# Antibody swaps against a HicA family toxin

The target was a type II toxin-antitoxin system HicA family toxin from Gammaproteobacteria.

Target sequence: MNAKLDIQKTIEQLQQRKTNLCCEEVKSLLQSLGFEVRDGNRGGHKIFVHRGLPSFLSSSFNCGHGKNPEIKPAYIGKIIQVLKQYHDELEAYLEKTS

Starting antibody Fv, numbered sequentially along each chain: VH: QVQLQQPGAELVKPGASVKLSCKASGYTNTIIGFHWVKQRPGRGLEWIGRITTYKGRTAYNEKFKSKATLQVDKPSSTAYMQLSSLTSEDSAVYYCARLTIYNGRHEFYWGQGTTLTVSS VL: QAVVTQESALTTSPGETVTLTCRSSTGAVTEDNFANWVQEKPDHLFTGLIGGYGHRVPGVPARFSGSLIGDKAALTITGGQTEDEAIYFCALLYDRHRVFGGGTKLTVL

This is the structural model for those sequences.
């Protein structure tokens, strides 16, 4: 998965591969947009935050067990919703901090 | 790791233009911008401007706005800076630096610089 | 136009802790200024040390740390070494523009 700074293309890639995305791909993609991805309190639980988005607090997804497990499509949908909802703030952040 | 490749030296005549290159190689998909910095002996560092890989958007130091033009070629991960109407005041070392965002971090990685000599 | 000010020179000794500062003419330095620190060694060798939010660039020795102290950005070298003798620049972000400080020459005796 190429980490791209084009938010709309990132959304399109997530939509196209919604059933074939592994945890490390999604984690890397979020990190390339400035999100920090942390481990949660339970195995497989991931929390992501973004210091540059004033309206965004946090969201989460679960990875399964094993080496680089696939992420359930519902979590990809949740991530897509975050990218859509905070699109303007995220774009402003990337433009400002470039 | 990502490496930035700049030509070591350029020799040009006054009044001409020059186009300096900065090619990123390796894993380049996290580069969000290319920055250009001028260094002359005893004059510190001057930020010239930057161009984003995102939509090729530029920001310039006002001092350089009529002197420098920034471009990026996304497929080759190569940034360019054109300097116009060269004078001896443009003789300097010019650095490119790439900005990468990863896991909440903003990280600059510097090229080795191009020594530009403007001489008759 | 914003002016970024650094100590012109500092002297330290091996094993000692030294703090370099970076002041903005426009007010207190905050996280929104995305302070960056870069080291210049002889023959124009520039190495990024500290990125935005005070994060150390991968591969940079752990003795280097970035922070905000009072109204300034700060680079702290904990247990300095002779190879840390260099010129250190900070840069601050102002609305898509970056401004470098004048640089601090650190001497390690």
């Amino acid at each position: 998965m190429n980490a791209k700074l084009d938010i709309q293309k990132t959304i399109e890639q997530l939509q196209q591969r919604k059933t074939n995305l592994c945890c490390e791909e999604v984690k890397s993609l979020l990190q390339s947009l400035g999100f920090e991805v942390r481990d949660g309190n339970r195995g497989g639980h991931k929390i992501f935050v973004h210091r540059g988005l004033p309206s965004f607090l946090s969201s989460s997804f679960n990875c399964g067990h094993g080496k680089n497990p696939e992420i359930k499509p519902a979590y990809i949908g949740k991530i897509i919703q975050v990218l859509k909802q905070y699109h303007d703030e995220l774009e402003a952040y990337l433009e400002k901090t470039s | 790791q990502v490496q930035l490749q700049q030509p070591g030296a350029e020799l040009v005549k006054p009044g001409a233009s020059v186009k300096l290159s900065c090619k990123a190689s390796g894993y380049t998909n996290t580069i969000i911008g290319f920055h250009w910095v001028k260094q002359r002996p005893g004059r510190g560092l001057e930020w010239i401007g930057r161009i984003t890989t995102y939509k090729g958007r530029t920001a310039y130091n006002e001092k350089f706005k009529s002197k420098a033009t920034l471009q990026v070629d996304k497929p080759s991960s190569t940034a360019y800076m054109q300097l116009s109407s060269l004078t001896s005041e443009d003789s300097a070392v010019y650095y490119c630096a790439r900005l990468t965002i990863y896991n909440g971090r903003h990280e600059f990685y510097w090229g080795q610089g191009t020594t530009l000599t403007v001489s008759s | 136009q914003a002016v970024v000010t650094q100590e012109s020179a500092l002297t330290t000794s091996p094993g000692e802790t030294v703090t370099l500062t970076c002041r903005s003419s426009t007010g207190a330095v905050t996280e929104d200024n995305f302070a960056n620190w870069v080291q210049e060694k002889p023959d124009h060798l520039f190495t990024g040390l500290i990125g935005g939010y005070g994060h150390r660039v991968p591969g940079v020795p752990a003795r280097f740390s970035g922070s905000l102290i009072g109204d300034k950005a700060a680079l702290t070298i904990t247990g300095g070494q002779t190879e840390d003798e260099a010129i250190y620049f900070c840069a601050l972000l102002y609305d898509r523009h970056r401004v470098f400080g004048g640089g601090t020459k650190l001497t390690v005796l």

All structures and binding changes described here were predicted by a computer model, not measured.

## Heavy-chain Y102S

Swapping Y102S into CDR-H3 left predicted affinity about level. Tyrosine had leaned against the target's Gln31 and hydrogen-bonded to it, whereas the shorter serine only grazed it. New contacts elsewhere, including heavy-chain His106 with the target's Thr97, may have offset the loss. The starting design was kept.

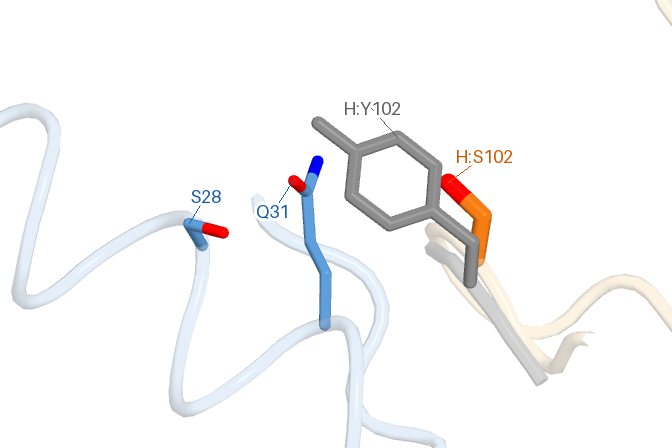
Heavy-chain Y102S, with the old side chain in gray, the new one in orange and the target's Ser28 and Gln31 in blue. In every panel, a dashed line is a polar contact in that particular model; only those that persist from model to model count as bonds in the text.

## Heavy-chain Y27N, R57L and G104R

This design was predicted to bind worse and was dropped. Position 27 in CDR-H1 made no lasting contact either way, and Leu57 in CDR-H2 still rested against the target's Glu95. In CDR-H3, Gly104 had formed a backbone hydrogen bond with the target's Phe35. Arginine lost that bond and brought a positive charge beside the target's Arg51, so repulsion plausibly contributed.

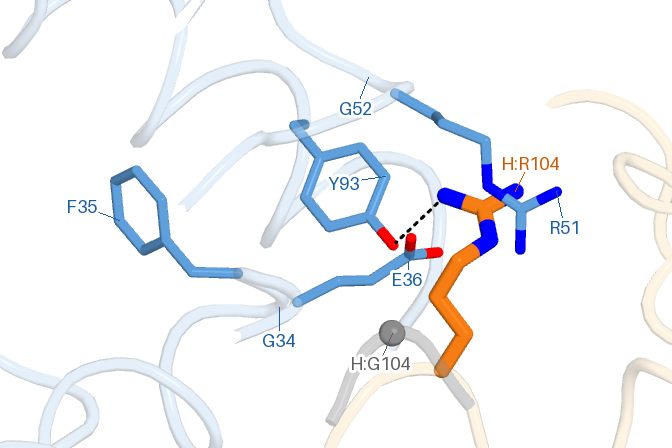
Heavy-chain G104R near the target's Phe35, Glu36 and Arg51.

## Heavy-chain L99P

Predicted affinity rose with L99P in CDR-H3. Both residues lay against the target's terminal Ser98, but nearby heavy-chain contacts changed: His35 reached Ser98, Thr30 met the target's Ser32, and Arg57 replaced Arg50 in a salt bridge with its Glu95. Proline restricts the backbone and may have settled the loop favorably. This became the best design so far.

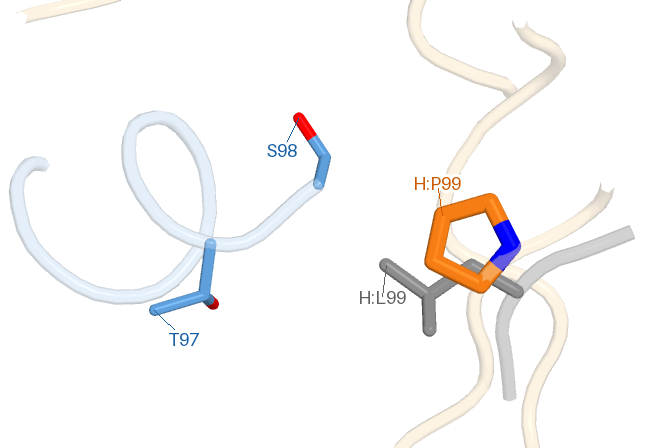
Heavy-chain L99P beside the target's Thr97 and Ser98.

## Heavy-chain I101V

The predicted effect of I101V in CDR-H3 was neutral, and the swap was not kept. Isoleucine had sat against the target's Gly34, while valine, one carbon smaller, only brushed that area. A small trim that stayed hydrophobic appeared tolerable.

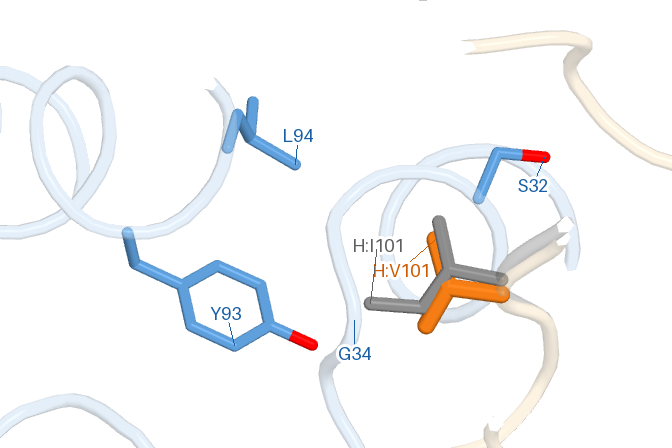
Heavy-chain I101V near the target's Ser32, Gly34 and Tyr93.

## Heavy-chain Y54F and K55P, light-chain R98L

Together these swaps sent predicted affinity sharply down, and they were discarded. In CDR-H2, Tyr54 had hydrogen-bonded to the target's Asp6 and Lys55 had paired with its Glu91. In CDR-L3, Arg98 had bonded to the backbone of the target's Ser98. None of the replacement side chains could make those bonds, but the model could not place the antibody reliably, leaving the cause uncertain.

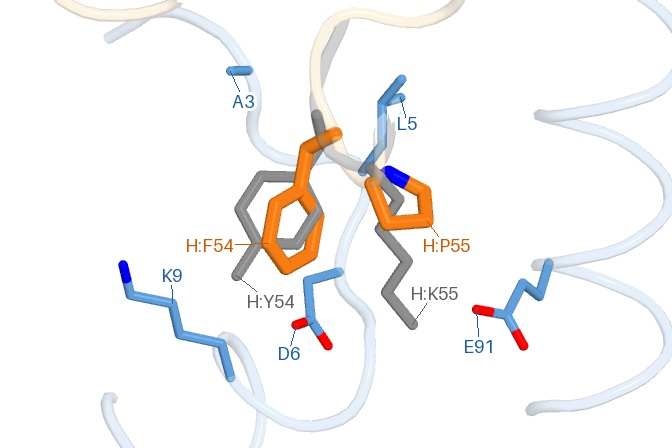
Heavy-chain Y54F and K55P laid onto the earlier pose, near the target's Leu5, Asp6 and Glu91.

## Heavy-chain N103V, light-chain Y53M

This pair was predicted to bind far worse and was rejected. Asn103 in CDR-H3 had hydrogen-bonded to the target's Gln31 and the backbone of its Val37, while Tyr53 in CDR-L2 had rested on its Arg51. No dependable complex emerged. Losing either the polar amide or the flat ring could have mattered.

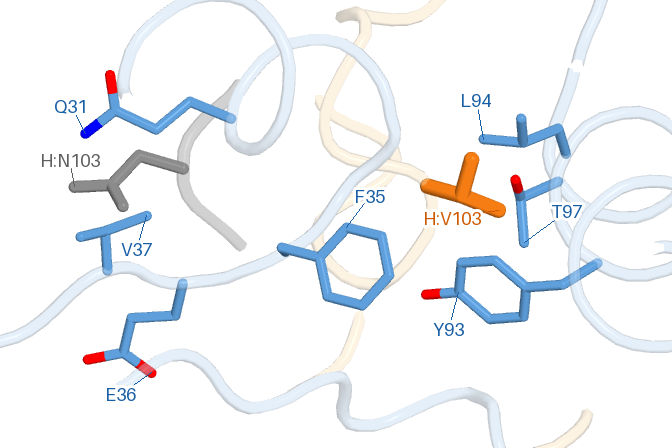
Heavy-chain N103V laid onto the earlier pose, near the target's Gln31, Glu36 and Val37.

## Heavy-chain I32P, Y54M and N103H

The predicted effect was strongly negative, so none of these was kept. Ile32 in CDR-H1 had touched the target's Leu5 and Ser98, Tyr54 its Leu5 and Asp6, and Asn103 its Gln31 and Val37. With three contact sites altered and no trustworthy placement, the swaps could not be judged individually.

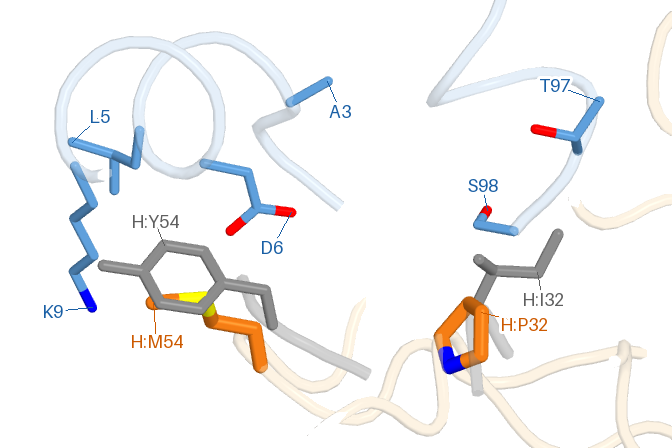
Heavy-chain Y54M and I32P near the target's Leu5, Asp6 and Ser98.

## Light-chain E31F

Predicted affinity fell with E31F in CDR-L1, and glutamate stayed. It had formed a salt bridge with the target's Arg51, which the uncharged phenylalanine hardly reached. As a lone swap, this suggested that negative charge was useful here.

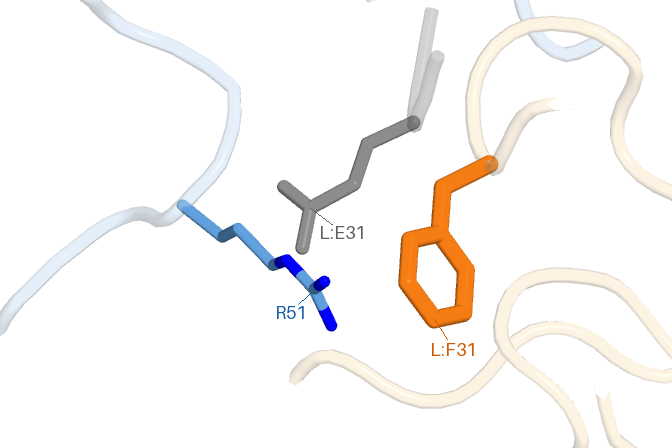
Light-chain E31F beside the target's Arg51.

## Heavy-chain Y54V, light-chain Y53P

These swaps were predicted to weaken binding greatly and were set aside. They removed one aromatic ring from the target's Leu5 and Asp6 and another from its Arg51. The smaller replacements probably covered less surface, though the resulting complex was too uncertain to show it.

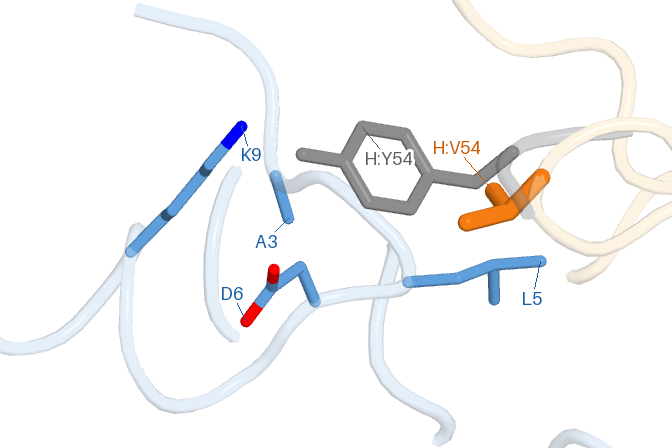
Heavy-chain Y54V near the target's Leu5 and Asp6.

## Heavy-chain Y102F, light-chain E31D and R96S

This design was predicted to bind better. Phe102 gave up a hydrogen bond but kept its ring against the target's Gln31, and Asp31 preserved the salt bridge with its Arg51. Position 96 in CDR-L3 only skimmed the target's Glu95 before and after. Heavy-chain Arg50 regained its bridge to Glu95, perhaps helped by the removal of a competing positive charge. No swap could be credited alone, and all three entered the best design so far.

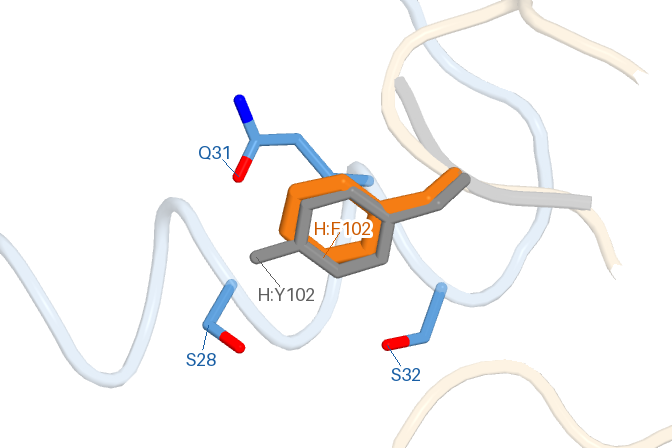
Heavy-chain Y102F beside the target's Ser28, Gln31 and Ser32.

## Light-chain D31I and R98K

The predicted effect of this pair was negative, and it was dropped. Isoleucine could not sustain the salt bridge with the target's Arg51, echoing E31F. Lys98 also lost arginine's faint contact with the target's tail, and heavy-chain Arg50 lost its bridge to the target's Glu95.

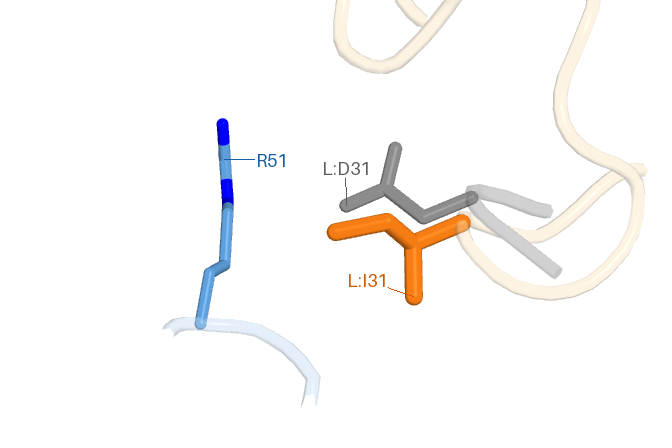
Light-chain D31I beside the target's Arg51.

## Heavy-chain G104K, light-chain Y53E

Predicted affinity fell steeply, and neither swap was retained. Gly104 had bonded to the target's Phe35 backbone, and Tyr53 had lain against its Arg51. The model found no convincing arrangement. Lysine may have put an unwelcome positive charge near Arg51, as G104R had, but losing the ring could also have been responsible.

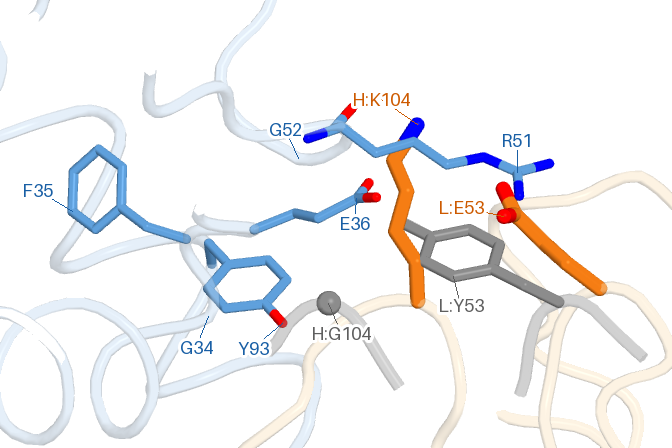
Heavy-chain G104K and light-chain Y53E laid onto the earlier pose, near the target's Phe35 and Arg51.

## Heavy-chain N29L, light-chain Y53F

Predicted affinity rose, making this the best design so far. In CDR-H1, Leu29 lost asparagine's backbone hydrogen bond to the target's Ser32, while Phe53 kept a ring against its Arg51. Heavy-chain Ile101 regained contact with the target's Gly34, but Gly104 lost its backbone bond. These mixed changes did not clearly explain the gain.

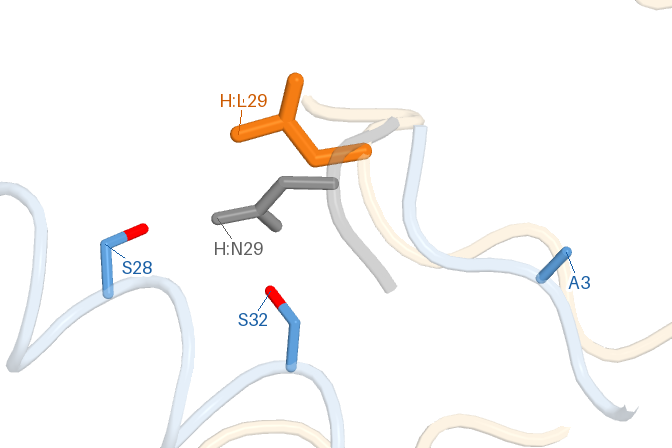
Heavy-chain N29L near the target's Ala3, Ser28 and Ser32.

## Heavy-chain R50E, Y54I and I101V

This combination was predicted to bind much worse and was discarded, with no reliable complex to inspect. Arg50 in CDR-H2 had paired with the target's Glu95, so glutamate probably turned attraction into repulsion. Y54I also removed the ring beside the target's Leu5 and Asp6. I101V, neutral on an earlier design, seemed a less likely cause.

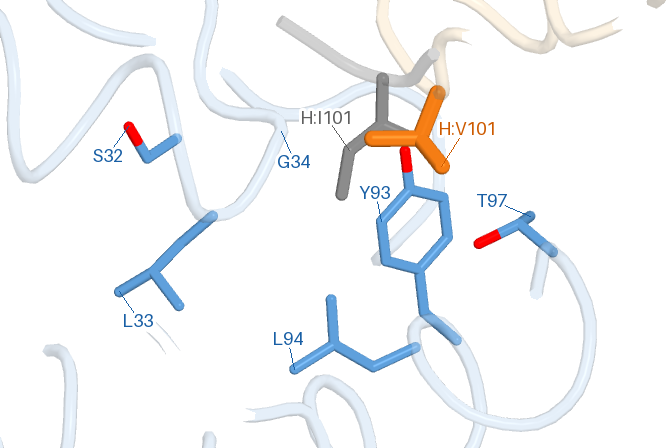
Heavy-chain I101V laid onto the earlier pose, near the target's Leu33, Gly34 and Tyr93.

## Heavy-chain P99S, light-chain D31K and F34T

Predicted affinity fell, and the trio was rejected. Position 99 remained only lightly in touch with the target's Ser98. In CDR-L1, Lys31 lost the salt bridge to the target's Arg51, and Thr34 lost phenylalanine's contacts with its Tyr93, Lys96 and Thr97. The antibody shifted on the target, possibly because both light-chain footholds were gone.

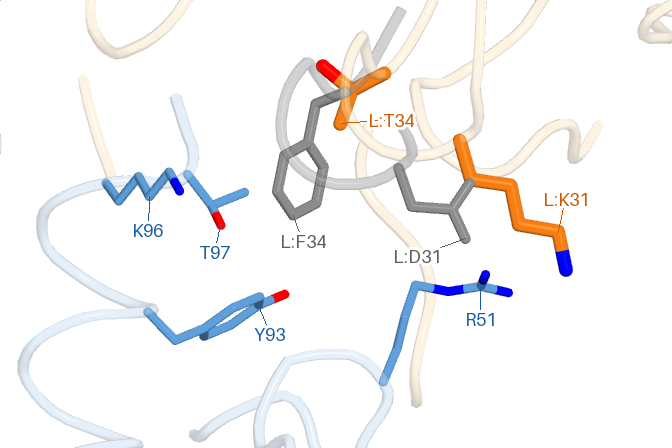
Light-chain F34T and D31K near the target's Arg51, Tyr93, Lys96 and Thr97.

## Heavy-chain I101E

On its own, I101E had a large negative predicted effect, so isoleucine stayed. It had nestled against the target's Leu33, Gly34 and Tyr93, and with glutamate the model could not dock the antibody convincingly. Since valine had been tolerated earlier, the likely problem was burying a charge against a largely nonpolar patch.

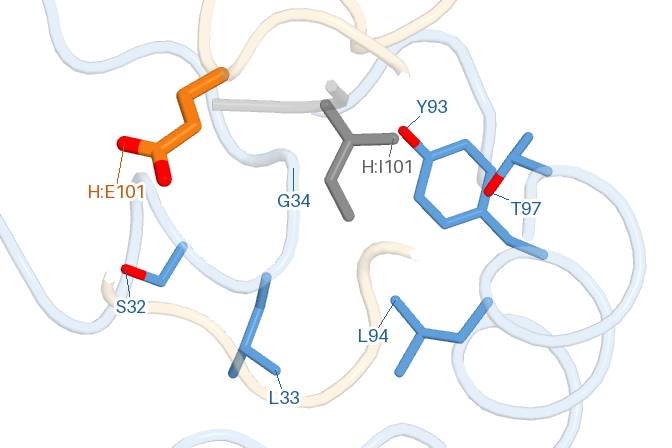
Heavy-chain I101E laid onto the earlier pose, near the target's Leu33, Gly34 and Tyr93.

## Heavy-chain Y54S and R57Y, light-chain D95E

This design was predicted to bind worse and was not kept. Ser54 traded contacts with the target's Leu5 and Asp6 for a hydrogen bond to its Asn2. Tyr57 moved to the target's Met1 and Asn2, and both heavy-chain salt bridges to its Glu95 vanished. In CDR-L3, D95E lost only a marginal contact. The new contacts apparently did not make up for the old.

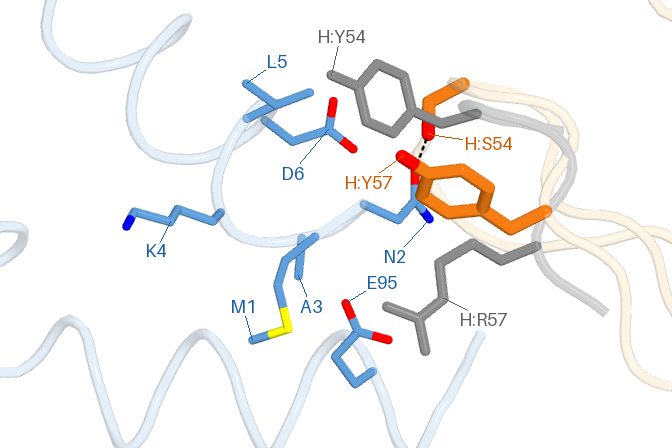
Heavy-chain Y54S and R57Y near the target's Met1, Asn2, Leu5, Asp6 and Glu95.

## Heavy-chain F102S

Predicted affinity dropped sharply with F102S, and phenylalanine stayed. Its ring had covered the target's Gln31 and Ser32, and serine yielded no credible complex. Serine had been neutral here in the starting design, so the intervening swaps may have made the interface more dependent on this ring.

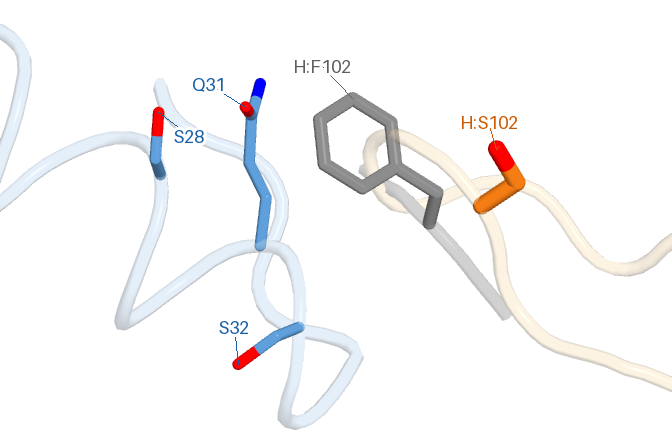
Heavy-chain F102S beside the target's Ser28, Gln31 and Ser32.

## The final design

The best design overall carried heavy-chain N29L, L99P and Y102F with light-chain E31D, Y53F and R96S. It was predicted to bind far better than the start, with a confidently modelled interface.

Final sequence: VH: QVQLQQPGAELVKPGASVKLSCKASGYTLTIIGFHWVKQRPGRGLEWIGRITTYKGRTAYNEKFKSKATLQVDKPSSTAYMQLSSLTSEDSAVYYCARPTIFNGRHEFYWGQGTTLTVSS VL: QAVVTQESALTTSPGETVTLTCRSSTGAVTDDNFANWVQEKPDHLFTGLIGGFGHRVPGVPARFSGSLIGDKAALTITGGQTEDEAIYFCALLYDSHRVFGGGTKLTVL

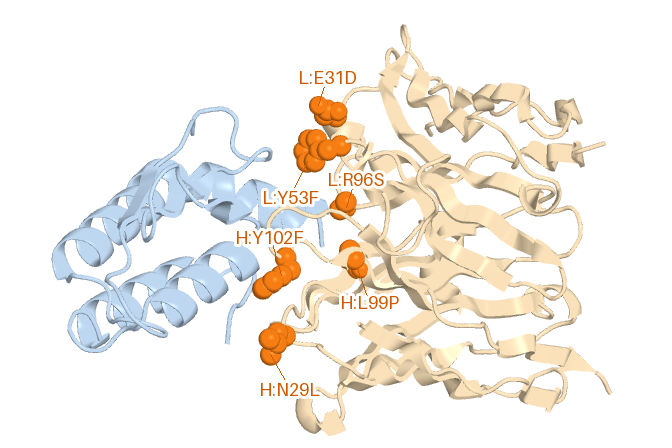
The final complex, with the target in pale blue, the antibody in pale orange and the changed side chains as orange spheres.

## What this target wants from a binder

In CDR-H3, the predictions favored a branched hydrophobic residue at heavy-chain 101 against the target's Leu33, Gly34 and Tyr93, and, in the final setting, a ring at 102 over its Gln31 and Ser32. Proline was preferred to leucine at 99. Heavy-chain Asn103 and His106 supplied hydrogen bonds, though neither was tested alone.

The favored designs also matched charges: an acid at light-chain 31 for the target's Arg51, light-chain Asp32 for its Lys96, and heavy-chain Arg50 and Arg57 for its Glu95. They kept aromatic rings at heavy-chain 54 and light-chain 34 and 53, although those positions changed only alongside others.

The predictions argued most directly against an acid at heavy-chain 101, serine at 102 in the final setting, and losing the acid at light-chain 31. More tentatively, they disfavored replacing heavy-chain Gly104 with a large positive residue or reversing the charge that faces the target's Glu95.